# A minibinder against an FkbM methyltransferase domain protein

The starting design was an 85-residue minibinder with three helices, modelled against a methyltransferase FkbM domain-containing protein from Nocardioidaceae. All structures and binding outcomes here are predictions, with no experimental measurements behind them.

Target sequence: MDDPLVHQRQLSEEARDAHLRWLITALDVDLVLDVGANRGQFGRGLREGGYAGRLVSFEPAAAPRSRLEELAAGDPAWEVRPWALGDVEGEAVLHAVDEETELGSLRESSEFGRAWKDVMSRTREERVAVRRLDAAWDELAGDAARVLLKLDTQGFDLAAFRGAGPLVQADGPVVAVLSEVACLPIYDGVPLLAEHLQEYAAAGWSLAGLYPVSFERASLRVIEHDAVLVRTPPD

Starting binder sequence: NIELIKLQIKATKSFIAFLKIEKKKAEENGGESNGLSVELYSELIEFHEDQLDLLQEALAEAEAAAGTSNAEEVANSALKSVWLR

Binder helix 1 lay along the target helix bearing L11, A15 and W22, and also reached the strand residues L210, P212 and V222. The following loop met target R221 and L193, helix 2 covered target L207, A208 and L210, and helix 3 gathered around target W22.

Each variant was made from the template, meaning the best design so far, and compared with it. Changes were carried forward only when the variant ranked higher.

## 1. F15S and W83V

Binder F15 rested against target L210, P212 and H225, while W83 lay against target H19 and W22. Replacing them with serine and valine ranked lower. The variant could not be placed reliably on the target, but losing two aromatic rings probably left both patches poorly covered.

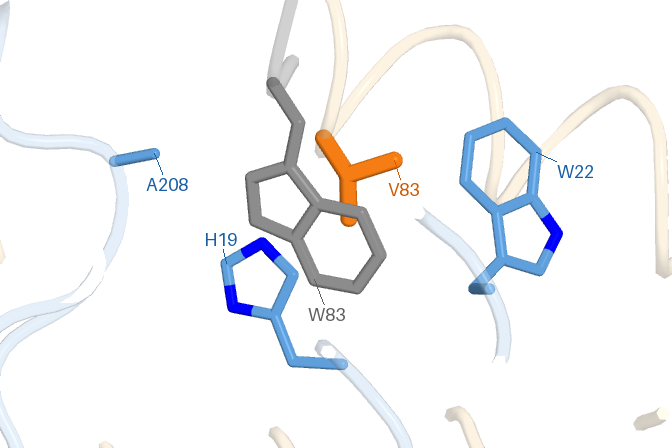
W83V near target H19, W22 and A208, with the old side chain gray, the new one orange and target residues blue. Only one of the repeated predictions is pictured each time, with dashes for its possible hydrogen bonds; a bond that most other predictions lack is treated as absent in the text.

## 2. F47Y and Q51M

In helix 2, F47 contacted target L207 and A208, and Q51 hydrogen-bonded to the A208 backbone. Tyrosine and methionine in their places were predicted to be damaging. No dependable pose emerged. Methionine cannot replace the amide's hydrogen bond, and the tyrosine hydroxyl may have suited the nonpolar patch poorly.

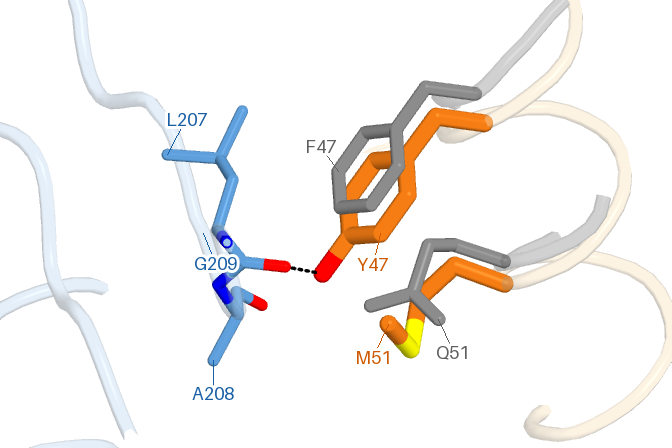
F47Y and Q51M beside target L207, A208 and G209.

## 3. N34D and W83L

Loop residue N34 touched target R221 and hydrogen-bonded to the V222 backbone; binder W83 met target H19 and W22. With aspartate and leucine, the design ranked lower, and its placement was uncertain. Aspartate lacks asparagine's side-chain hydrogen-bond donor and leucine offers less surface than tryptophan, so either could have contributed.

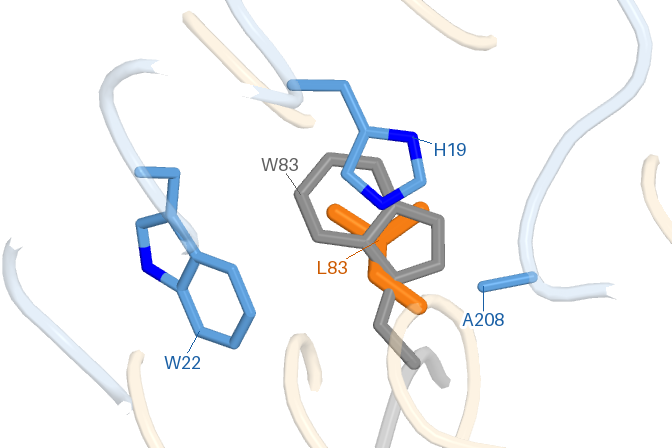
W83L with target H19, W22 and A208.

## 4. L40M and R85V

Binder L40 sat against target A194, and the terminal R85 only grazed target P233. The change to methionine and valine ranked lower. Without a trustworthy model of the complex, the contacts offered no explanation.

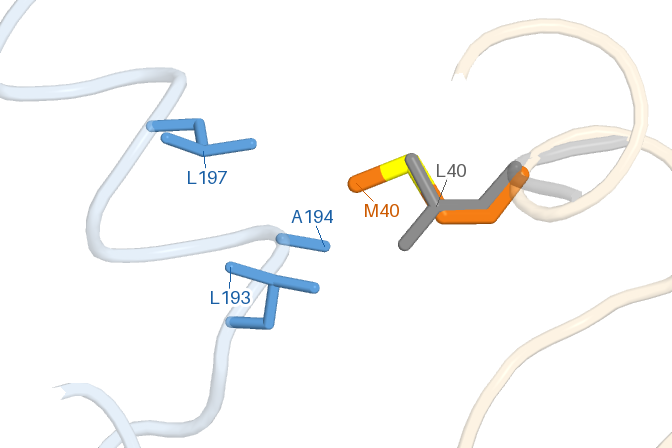
L40M near target L193, A194 and L197.

## 5. F18I and W83V

This variant put isoleucine in place of F18, which contacted target V222, and valine in place of W83, next to target H19 and W22. The pair was predicted to be damaging. Its binding geometry remained unresolved, though the smaller, branched side chains plausibly failed to reach as far as the rings.

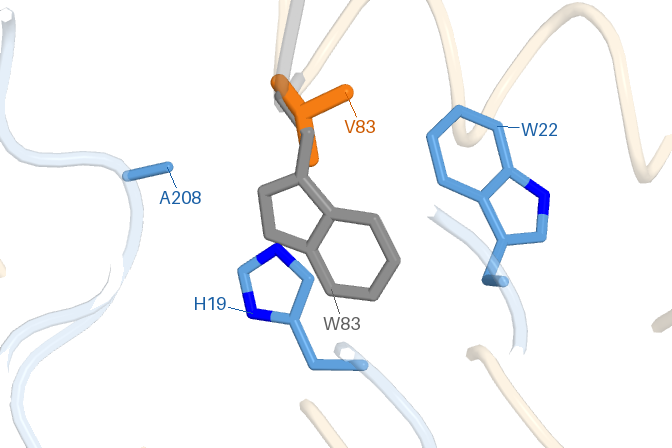
W83V laid onto the earlier design's pose, with target H19, W22 and A208.

## 6. N1M and S33F

Binder N1 only brushed target W22, and loop residue S33 had no consistent partner. With methionine and phenylalanine, the variant ranked far higher and became the template.

M1 now lay against target W22, and F33 against target R221. Methionine's flexible chain fits well on aromatic rings, and a phenyl ring can stack with arginine. Both probably extended the buried surface, although their contributions were not separated.

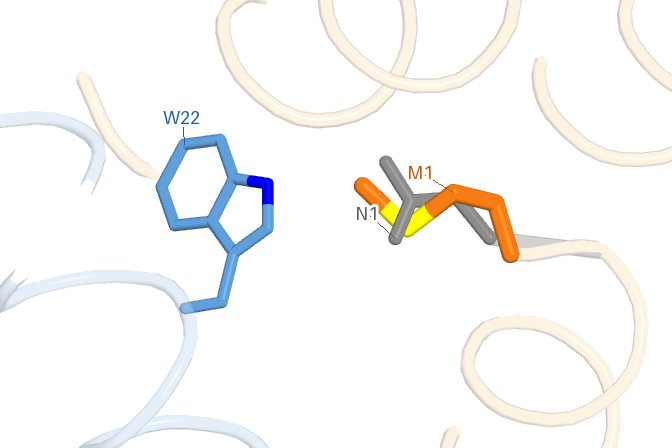
N1M next to target W22.

## 7. F47S and N76D

Binder F47 covered target L207 and A208, while N76 in helix 3 both leaned on target W22 and hydrogen-bonded to it. Serine and aspartate here were predicted to be severely damaging.

S47 made no lasting contact, D76 kept only the hydrogen bond, and binder Q8 lost its packing against target A15. Uncovering the nonpolar strand patch was a likely cost, but the new charge may also have mattered.

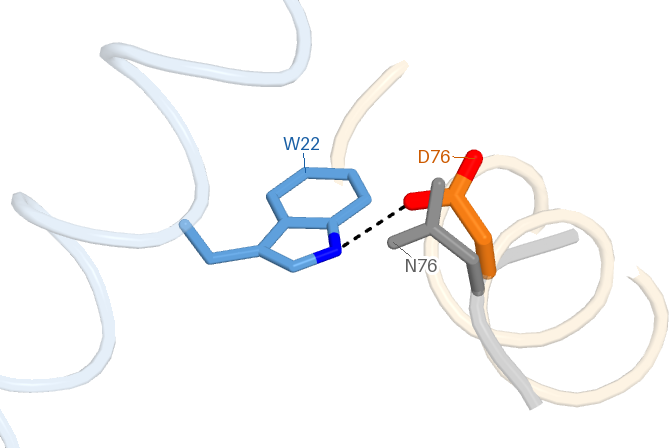
N76D beside target W22.

## 8. L4V and W83K

Binder L4 in helix 1 touched target A18 and W22, and W83 touched target H19 and W22. The variant carrying valine and lysine ranked far lower and gave no reliable pose. Shortening one nonpolar side chain and making the other charged may have disrupted the cluster around target W22.

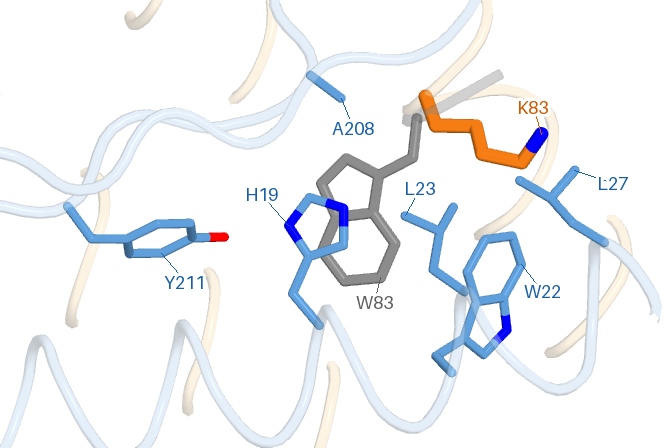
W83K laid onto the earlier design's pose, with target H19, W22, L23, L27, A208 and Y211.

## 9. L4F and W83K

Here L4, beside target A18 and W22, became phenylalanine, while lysine again replaced W83 at target H19 and W22. This also ranked far lower, with the complex poorly defined. The similar result with a smaller or larger residue at position 4 cast suspicion on W83K, although neither variant isolated it.

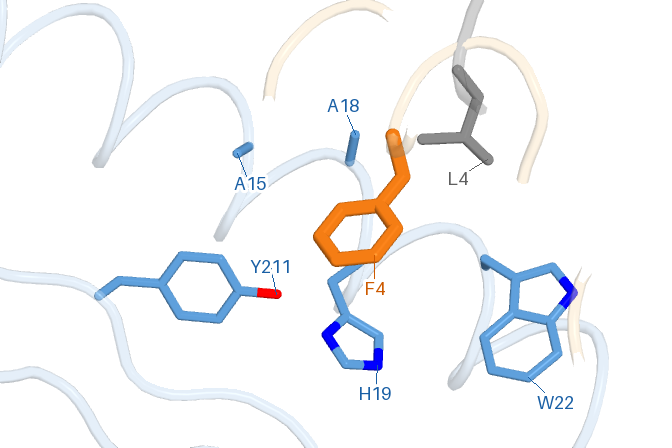
L4F among target A15, A18, H19, W22 and Y211.

## 10. A11T and K25F

In helix 1, A11 sat against target L11, and K25 made only glancing contact with target S219. Substituting threonine and phenylalanine was predicted to be highly damaging.

T11 contacted target A15 instead, and F25 found no stable partner. A branched side chain at position 11 may have crowded the closely approaching helices, while the ring at 25 offered no evident compensation.

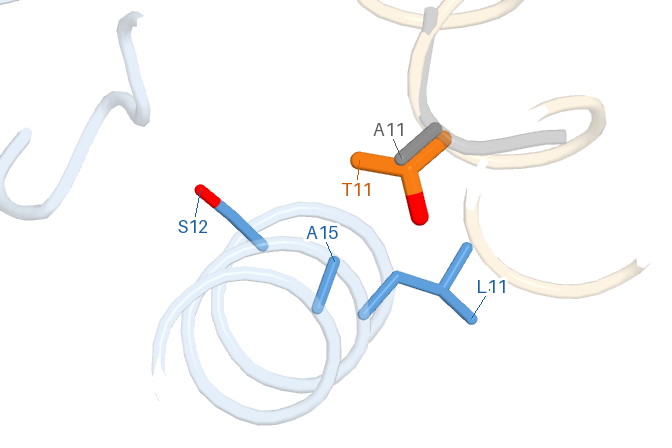
A11T facing target L11, S12 and A15.

## 11. L36I and S77E

Loop residue L36 contacted target L193, whereas S77 in helix 3 had no regular contact with the target. Isoleucine and glutamate were predicted to be advantageous together, and both entered the template.

I36 still met target L193, and E77 stayed unengaged, so the contacts did not explain the gain. A better-set loop or glutamate's greater helix propensity could have helped.

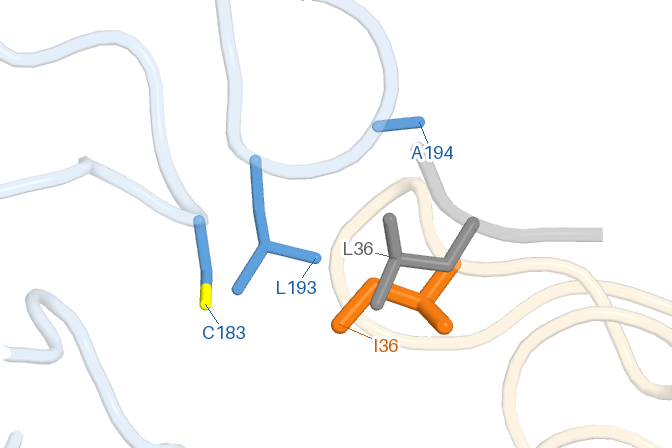
L36I with target C183, L193 and A194.

## 12. L44F and K80H

Binder L44 in helix 2 rested on target L210, and K80 in helix 3 ran alongside target W22. Changing them to phenylalanine and histidine ranked lower.

F44 nevertheless reached target L193 and L197 as well as L210, and H80 stayed on target W22. Binder E22 also gained a hydrogen bond to the target V222 backbone, and binder H48 met target L210. The added contacts left the result unexplained, though the bulkier ring may have strained the fit.

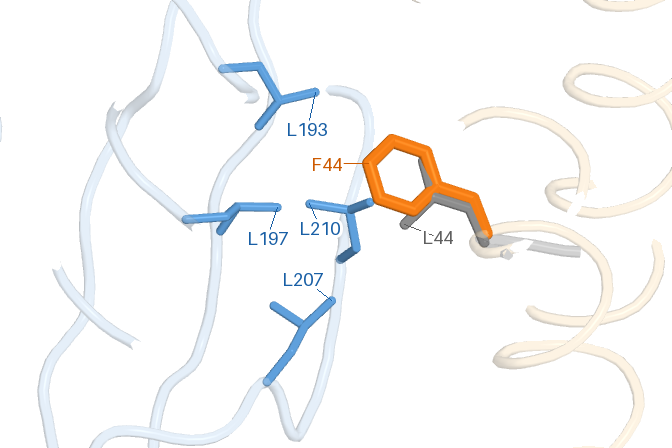
L44F among target L193, L197, L207 and L210.

## 13. S14N and F33M

Binder S14 in helix 1 hydrogen-bonded to target Q8, and F33 lay against target R221. Asparagine and methionine at these positions were predicted to be damaging.

N14 touched target L11 instead of making that bond. M33 only skimmed target R221, and binder N34 lost its packing there too. Either the missing hydrogen bond or the looser loop could account for the drop.

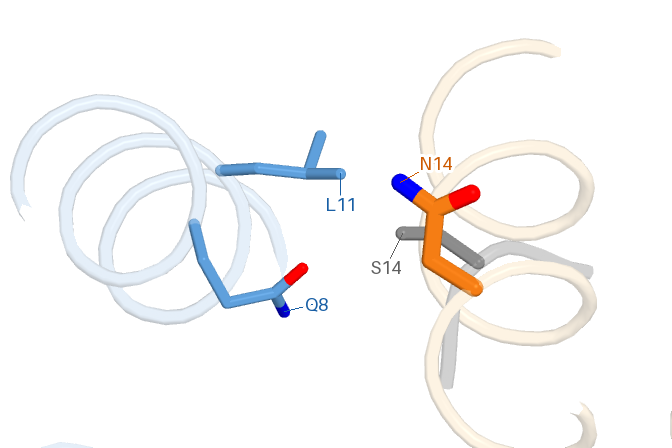
S14N near target Q8 and L11.

## 14. I2K and E22Q

In helix 1, I2 had no persistent target contact, and E22 lightly touched target R221 and V222. Lysine and glutamine were predicted to be tolerated: the variant ranked about level, and the template was kept.

K2 remained unengaged, and Q22 only brushed target L220, R221 and V222. Both positions were probably too peripheral for these changes in charge to matter much.

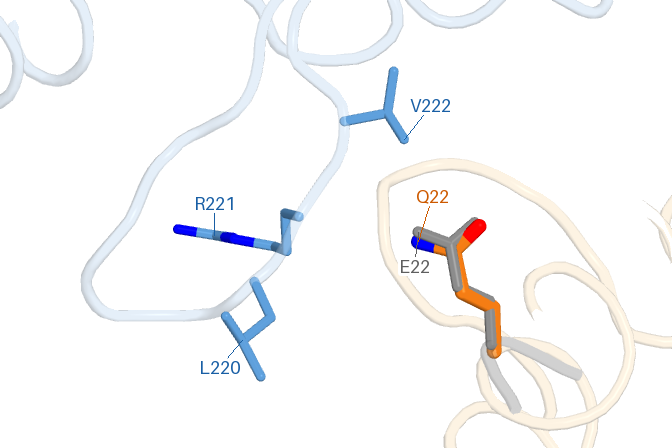
E22Q beside target L220, R221 and V222.

## 15. E22Q and G35N

E22, at the fringe of target R221 and V222, again became glutamine, and loop residue G35, which lacked a steady partner, became asparagine. The variant ranked higher, and both changes were carried forward.

Q22 remained marginal, but N35 hydrogen-bonded to the target C183 backbone and lay against target L192. Since E22Q had made little difference alongside I2K, this new loop anchor was the likelier source of the gain.

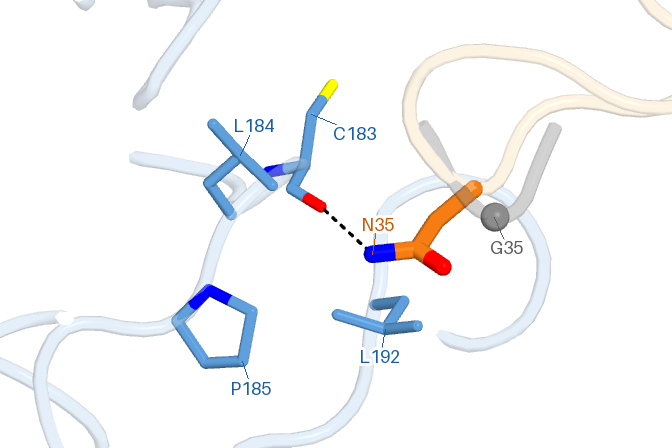
G35N with target C183, L184, P185 and L192.

## 16. F15A and Q51F

Binder F15 nestled among target L210, P212 and H225, and Q51 bonded to the target A208 backbone. With alanine and phenylalanine in their places, the design ranked far lower.

Binder A15 no longer reached the target consistently, and F51 merely grazed target A208. Binder Q8 gained a hydrogen bond to target Y211, and N34 a contact with target L184, but these apparently could not offset the lost ring and backbone bond.

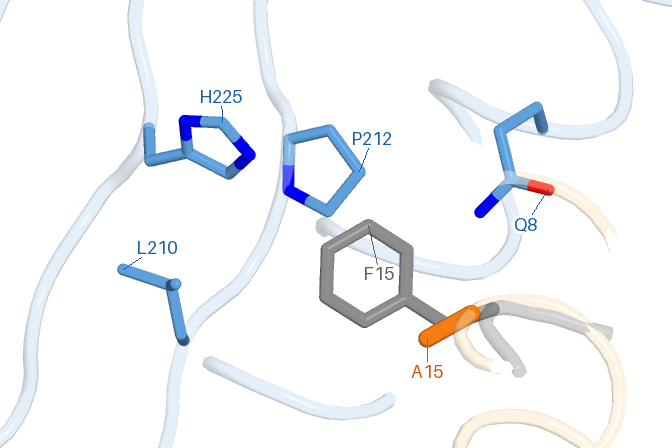
F15A near target Q8, L210, P212 and H225.

## The final design and what the target favors

Variant 15 was the best overall and ranked far higher than the start, with a confidently predicted interface. It carried N1M, E22Q, S33F, G35N, L36I and S77E.

Final binder sequence: MIELIKLQIKATKSFIAFLKIQKKKAEENGGEFNNISVELYSELIEFHEDQLDLLQEALAEAEAAAGTSNAEEVANEALKSVWLR

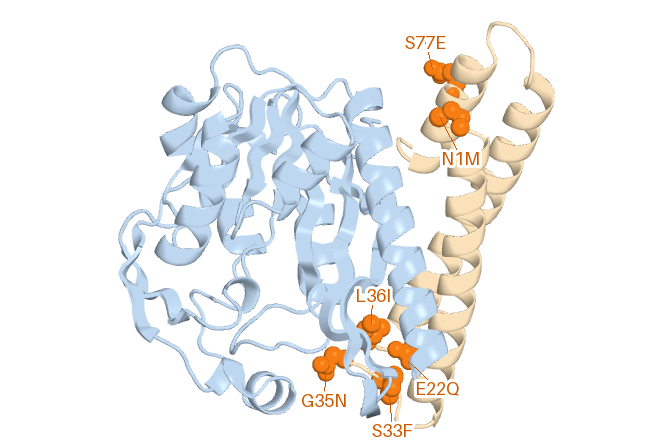
The final complex, with the target pale blue, the binder pale orange and side chains that differ from the start as orange spheres.

The predictions favored surrounding target W22 with nonpolar side chains at binder M1, L4, L79, W83 and L84, supported by K80 and a hydrogen bond from N76. Over the target's strands they favored phenylalanine at binder positions 15, 18, 33 and 47, with aliphatic I36, L40 and L44 nearby. Amides at binder N34, N35 and Q51 bonded to the target backbone, while small A11 and S14 suited the approach to the target helix.

Because changes came in pairs, the cautions for individual positions are inferences. The predictions argued against replacing W83, shrinking the interface phenylalanines, enlarging positions 11, 14 or 44, and exchanging the Q51 amide for a nonpolar group. They favored keeping that core while adding contacts from the binder's N terminus and the loop after helix 1.